Client: How can a nanobody grip a largely helical surface where greasy side chains lie among charged ones? Covering the first kind is generally favorable, while taking water away from the second has a cost. My target is a polymerase beta nucleotidyltransferase domain-containing protein from unclassified Candidatus Dependentiae.

Target sequence: MHCSIKMETKMLKNIDEKTKKKIIDLISVILPEAQIYLFGSRARQDFRQSSDIDIALNTGEMIDFGIMLEIKDVLNATNIPQKIDVVDMNLISKEMRAEIEAEGILWKK

Starting nanobody: DVQLVESGGGLVQPGGSLRLSCAASESLPSNIVMAWYRQGPGEQRELVAVIISPDDIYDADSVKGRFTISRDNAKNMVYLLMSNLRPEDTAVYYCNRIGHKPWGQGTQVTVSS

Co-folded model of the target and the binder:
């Protein structure tokens, strides 16, 4: 059990680079023009190894519901141990969008 | 547009095996992510297996450890090897590229005791 010392340095990556690349590549196959953000605890640098991976997508318009389901299904079928949550930035509350804009990390333009 | 034709379905006893085939009308680029889906009576279509690359294949939790997707680019074929089949695997099975909306007719798999 690690002590409660928060990892304040940015020396630890918020996610493994192989995992990050896999998520970006899979989403890009389905939505090649989507901007991809990491948000939530991993973007805030206050996460544990087991923390969810929170992903926000932006295409400039609402993403088709069937496409969003397909993205979620494919990501969750992988052997990535963390739960991956995906949201459409064009369908979330103003408050949540502001959170992502303030704290999110752009993974793909 | 590439046409995808599913085949290999049929009636099988519980515990049995089947291999489904998906024939593409022309070569599929190697970077296209292919998948198998199924739809049971009155249910929504669900993903059951996906192939990102030859070393990067996955099955859904509902079929974990029982189904294996594979791809033969030389033959323009995608396969689903199904083992230890159960009655709840009864469904129409579809092959498609991820993100593509047009669906084929699928192939019926019926697992009956």
């Amino acid at each position: 059990m690690h002590c409660s010392i928060k990892m304040e340095t940015k020396m630890l990556k918020n996610i493994d680079e192989k995992t990050k690349k896999k998520i970006i590549d899979l989403i890009s196959v389905i939505l090649p023009e989507a901007q991809i953000y990491l948000f939530g605890s991993r973007a805030r640098q206050d996460f544990r190894q087991s923390s969810d991976i929170d992903i926000a997508l932006n295409t400039g318009e609402m993403i088709d519901f069937g496409i969003m389901l397909e993205i979620k299904d494919v990501l969750n079928a992988t052997n990535i141990p963390q739960k991956i949550d995906v949201v459409d930035m064009n369908l979330i509350s103003k408050e949540m969008r502001a959170e992502i804009e303030a704290e999110g990390i752009l993974w793909k333009k | 547009d590439v046409q995808l034709v599913e085949s290999g379905g049929g009636l099988v006893q519980p515990g049995g095996s089947l291999r489904l085939s998906c024939a593409a009308s022309e070569s599929l680029p190697s970077n296209i992510v292919m998948a198998w889906y199924r739809q049971g009576p009155g249910e929504q279509r669900e993903l059951v297996a996906v192939i990102i690359s030859p070393d990067d294949i996955y099955d859904a939790d509902s079929v974990k450890g029982r189904f294996t997707i594979s791809r033969d680019n030389a033959k323009n074929m995608v396969y689903l090897l199904m083992s230890n089949l159960r009655p709840e695997d009864t469904a129409v099975y579809y092959c498609n590229r991820i993100g593509h909306k047009p669906w084929g007719q699928g192939t019926q798999v019926t697992v009956s005791s």

Consultant: The complexes we discuss are computed models, so every structure and outcome is a prediction, not a measurement. Numbering runs sequentially along each chain, without an antibody scheme. Each variant makes one replacement in the parent sequence, meaning the best design so far.

Client: Would Ile98Leu, in CDR3, leave the nanobody binding any differently from the start?

Consultant: Yes, it is predicted to bind far more strongly. With isoleucine, the nanobody has no reliable placement on the target. Leucine settles against the target's Val29, Ile30, Glu70 and Val74. The two side chains are the same size, so the position of the branch probably decides the fit to this mostly hydrophobic patch. This variant becomes the parent sequence.

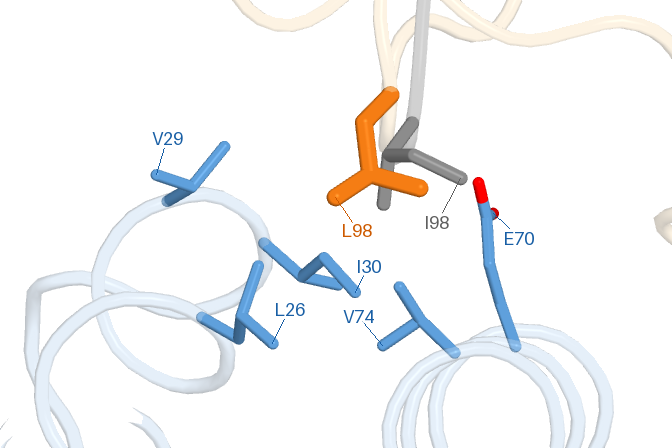
Ile98Leu, with the old side chain gray, the new one orange, and target residues Leu26, Val29, Ile30, Glu70 and Val74 blue. Here and below, any dashes link polar atoms that lie close in one sampled model; the text goes by what most predictions agree on, which may be fewer bonds.

Client: Tell me whether the Gly99Ala variant, next door, gains or loses affinity.

Consultant: It loses predicted affinity, so glycine stays. Both residues make a backbone hydrogen bond to target Glu70, and alanine also rests against Ile30 and Glu70. Those contacts don't explain the loss; perhaps the methyl group crowds the loop or restricts its shape.

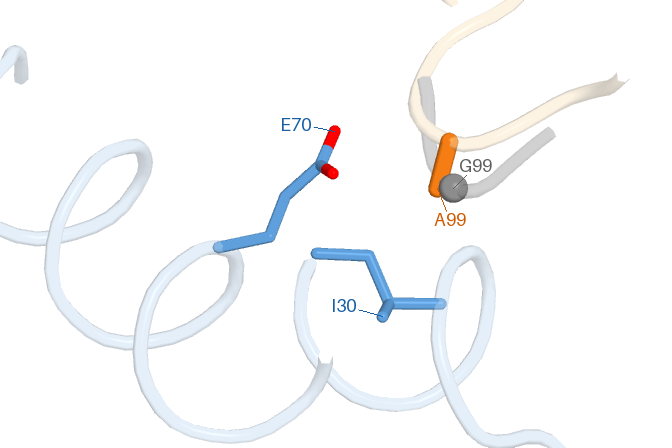
Gly99Ala beside target Ile30 and Glu70.

Client: In what direction, if any, would Lys101Arg move binding?

Consultant: Upward, in the model. This CDR3 lysine has no lasting partner, whereas arginine forms a salt bridge with target Glu70, plausibly because its broad guanidinium group meets the carboxylate more easily. The binder's framework Leu47 also gains packing and a backbone hydrogen bond with target Asp73. Arg101 joins the parent sequence.

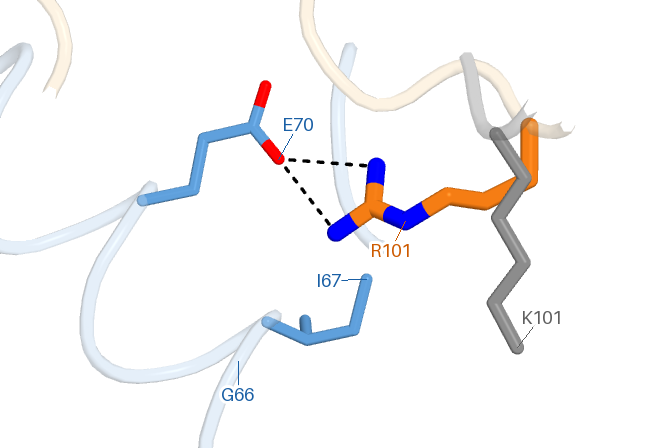
Lys101Arg with target Gly66, Ile67 and Glu70.

Client: With Arg101 in place, is binding diminished in the Gly99Ala variant?

Consultant: Yes, predicted binding is greatly diminished. Alanine again keeps the backbone bond and touches target Ile30 and Glu70, and binder Val33 gains contact with target Val29. However, binder Leu98 loses its packing against Glu70, and Leu47 its hydrogen bond. The methyl group seems to shift the wider interface, and glycine is retained.

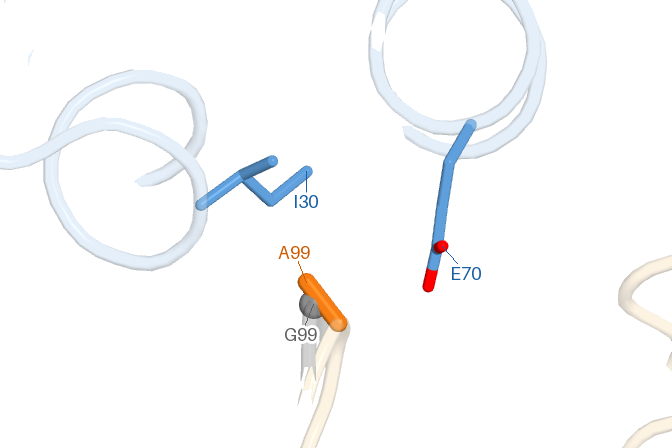
Gly99Ala near target Ile30 and Glu70.

Client: Would Leu98Met bind any differently from the parent sequence?

Consultant: Yes, far more weakly, by prediction. Methionine still meets target Ile30, Glu70 and Val74 but loses Val29. Binder Val33 picks up that residue, while the Leu47 hydrogen bond disappears. A flexible, unbranched chain apparently fills this patch less well, so leucine stays.

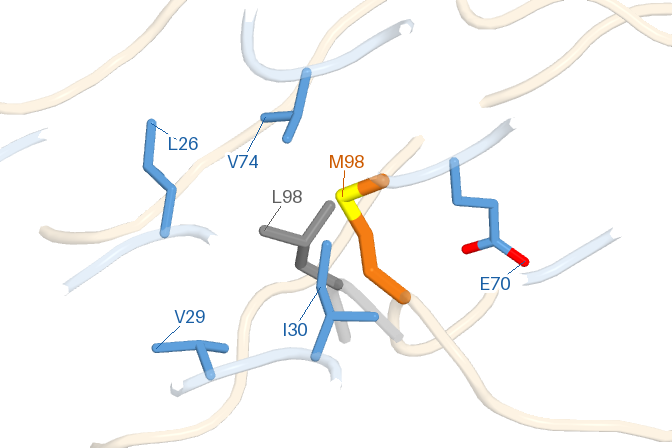
Leu98Met among target Leu26, Val29, Ile30, Glu70 and Val74.

Client: Does the Leu98Arg variant gain or lose affinity?

Consultant: It loses a great deal of predicted affinity and is set aside. Leucine's packing gives way to a complex with no dependable arrangement. Although target Glu70 is nearby, burying a long, charged side chain among valines and isoleucine is probably too costly.

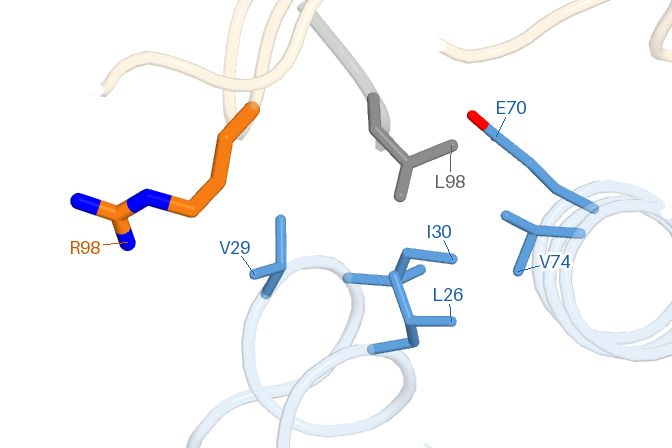
Leu98Arg laid onto the parent's pose, with target Leu26, Val29, Ile30, Glu70 and Val74.

Client: Which way, if at all, would Asp56Asn in CDR2 move binding?

Consultant: Sharply downward in the predictions, so aspartate stays. It forms a salt bridge with target Lys22, whereas asparagine holds no steady contact, and the Leu47 hydrogen bond goes too. Since the two side chains have nearly the same shape, the negative charge is likely what matters.

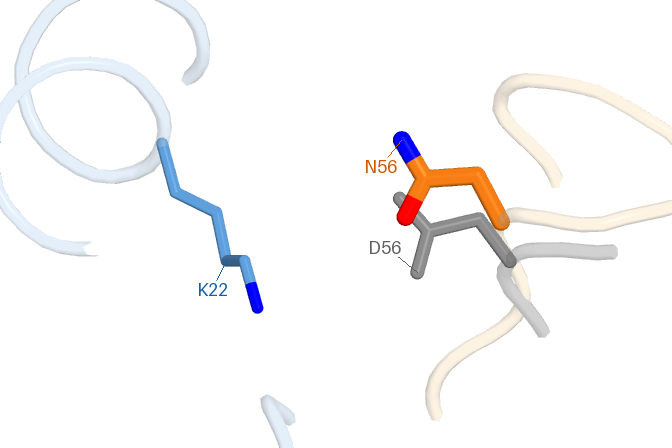
Asp56Asn with target Lys22.

Client: Is binding diminished in the Gly99Met variant?

Consultant: Yes, it is expected to fall steeply, and the parent sequence stands. Where glycine bonds through its backbone to target Glu70, methionine leaves the whole placement uncertain. Together with alanine, this suggests little room for a side chain.

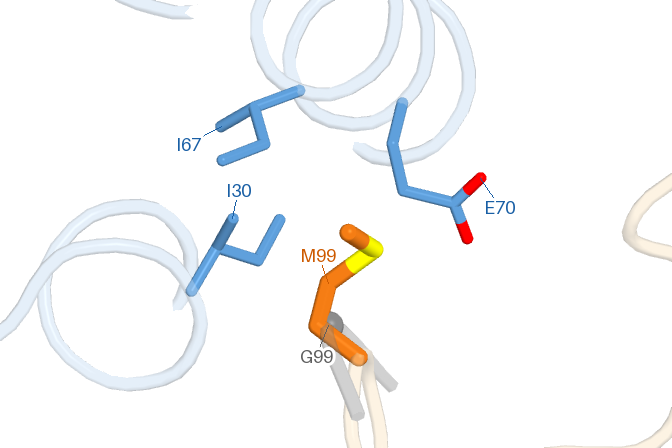
Gly99Met with target Ile30, Ile67 and Glu70.

Client: Would Asp56His make the nanobody bind any differently?

Consultant: Yes, modelled binding is far weaker, so it is not kept. Histidine cannot supply aspartate's negative charge for target Lys22, which may be why no convincing complex emerges.

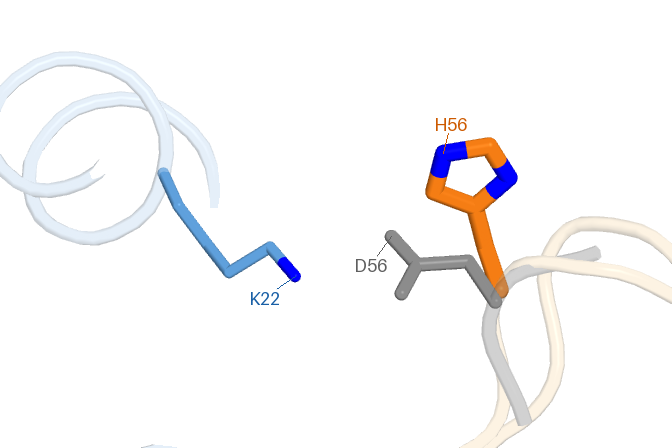
Asp56His superimposed on the parent's pose, near target Lys22.

Client: Tell me whether Asp59Tyr, also in CDR2, gains or loses affinity.

Consultant: It loses computed affinity and is dropped. Either residue only grazes target Ala77, so the cause seems indirect. Binder Val33 and Tyr58 gain packing against target Val29 and Lys22, respectively, but the Asp56 salt bridge and the Leu47 hydrogen bond are lost. The added packing apparently fails to repay those polar links.

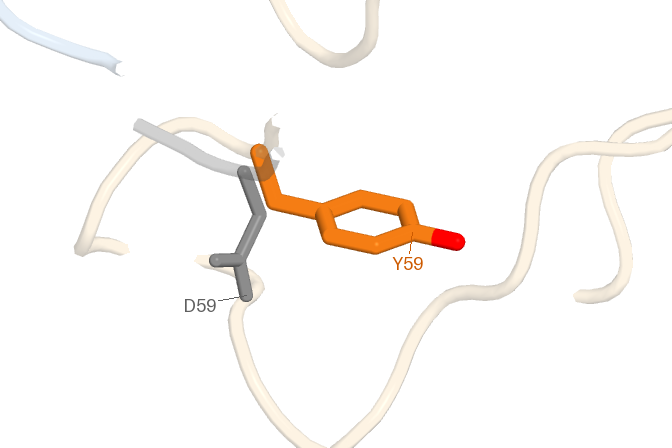
Asp59Tyr, with no target residue near enough to be drawn.

Client: In what direction, if any, would Asp56Ser move binding?

Consultant: Far downward, by prediction. The bridge to target Lys22 vanishes, serine finds no stable partner, and Leu47 again loses its hydrogen bond. A small polar group seems no substitute for the charge, so Asp56 remains.

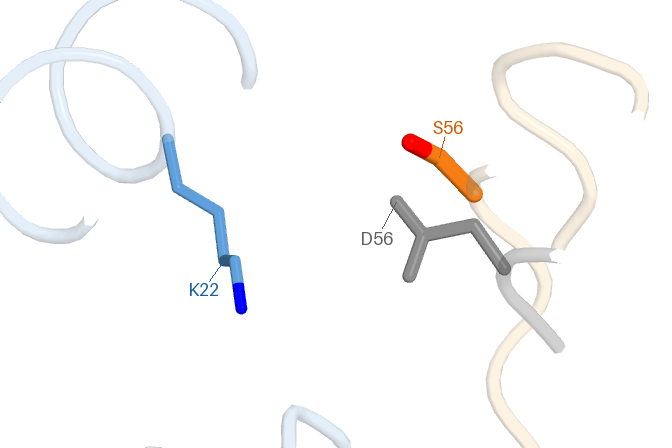
Asp56Ser with target Lys22.

Client: Is binding diminished in the Tyr58Asn variant?

Consultant: Yes, predicted binding is diminished, and tyrosine stays. This CDR2 residue hydrogen-bonds to target Lys22 and lies across Ala77, Thr78 and Asn79. Asparagine reaches only Ala77, touching it and bonding to its backbone. Elsewhere, binder Tyr37 trades its contacts with target Glu70 for a hydrogen bond to Asp73, binder Ile52 meets target Val74, and Leu47 loses its bond. The ring's reach probably helps seat the nanobody.

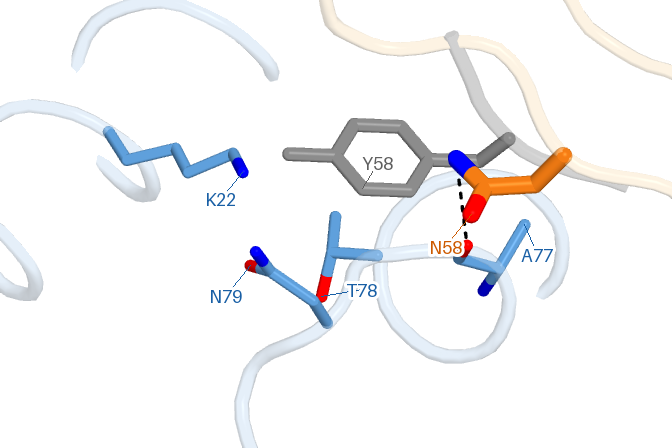
Tyr58Asn with target Lys22, Ala77, Thr78 and Asn79.

Client: Would Asp56Trp bind any differently from the parent sequence?

Consultant: Yes, far more weakly in the model, so it is passed over. The partner for target Lys22 is gone, and no trustworthy binding position remains. Bulk may add to the trouble, but lost charge is common to all these Asp56 replacements.

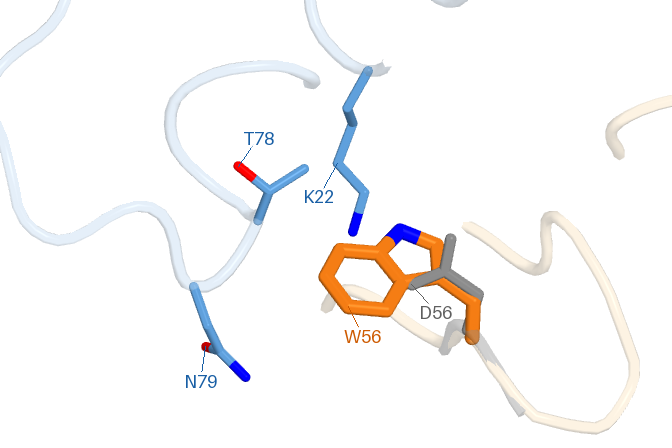
Asp56Trp laid onto the parent's pose, with target Lys22, Thr78 and Asn79.

Client: Does the Val33Ile variant, in CDR1, gain or lose affinity?

Consultant: It gains predicted affinity and becomes the parent sequence. Valine just brushes target Val29, while isoleucine brushes both Leu26 and Val29. The extra carbon may cover more of the hydrophobic patch's edge, though such light contacts explain the gain only partly.

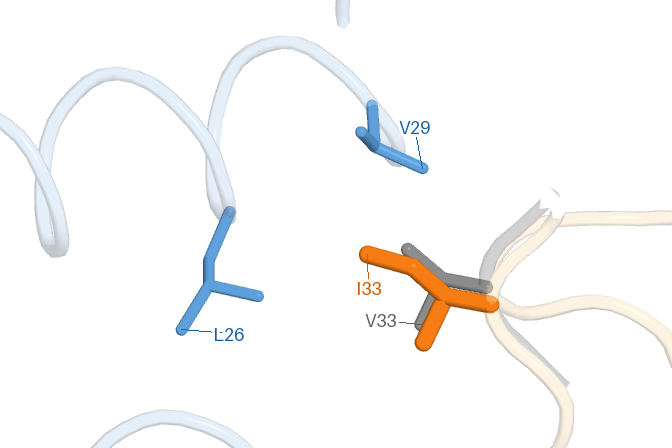
Val33Ile beside target Leu26 and Val29.

Client: Which way, if at all, would Val50Lys move binding?

Consultant: Steeply downward, the predictions say, so valine stays. This CDR2 residue sits against target Val74, and with lysine the nanobody has no well-defined placement. A charge pressed against that nonpolar surface would probably lose water without gaining a partner.

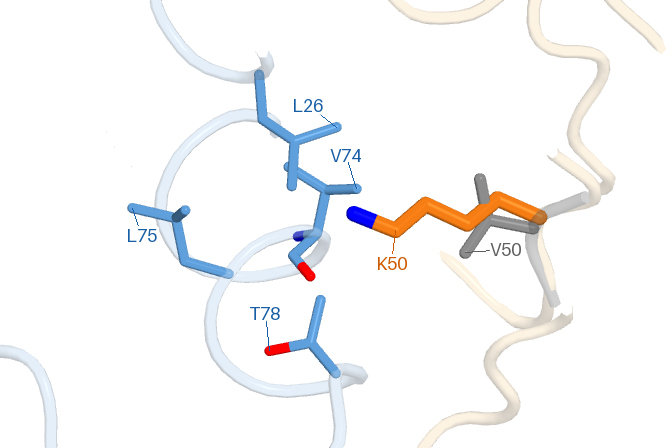
Val50Lys superimposed on the parent's pose, with target Leu26, Val74, Leu75 and Thr78.

Client: With Ile33 present, is binding diminished in the Gly99Met variant?

Consultant: Yes, computed binding is greatly diminished, and glycine is kept. The parent has its backbone bond to target Glu70, while the variant again yields no reliable complex. Ile33 evidently does not offset the suspected crowding.

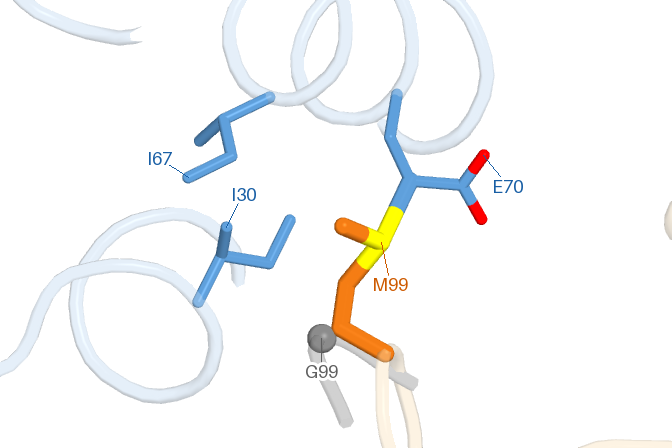
Gly99Met near target Ile30, Ile67 and Glu70.

Client: Which design comes out best overall?

Consultant: The one carrying Ile98Leu, Lys101Arg and Val33Ile, which has a confidently modelled interface and is predicted to bind far better than the start.

Its sequence: DVQLVESGGGLVQPGGSLRLSCAASESLPSNIIMAWYRQGPGEQRELVAVIISPDDIYDADSVKGRFTISRDNAKNMVYLLMSNLRPEDTAVYYCNRLGHRPWGQGTQVTVSS

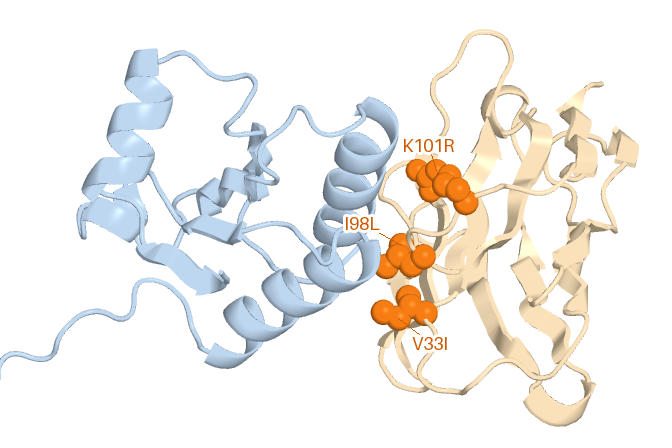
The whole final complex, with the target pale blue, the binder pale orange, and the side chains changed by Val33Ile, Ile98Leu and Lys101Arg as orange spheres.

Client: So what does this target want from a binder?

Consultant: The predictions favor a closely fitted hydrophobic center. Binder Leu98 covers target Val29, Ile30 and Val74, Val50 also meets Val74, Ile52 meets Leu26, and Ile33 lies at the edge.

Around that center, they favor partners for the target's charges. Lys22 takes the binder's negative Asp56 and aromatic Tyr58, whose ring also spans target Ala77 to Asn79. Glu70 takes binder Arg101, Tyr37 and the Gly99 backbone. Asp73 takes the binder's Leu47 backbone, a bond missing from several poorer variants.

On the binder, they argue against positive charge at 50 or 98, isoleucine or methionine at 98, adding a side chain at 99, removing the charge at 56, and shrinking Tyr58. Extra packing is also disfavored when it comes at the expense of the polar links, as it does with tyrosine at 59.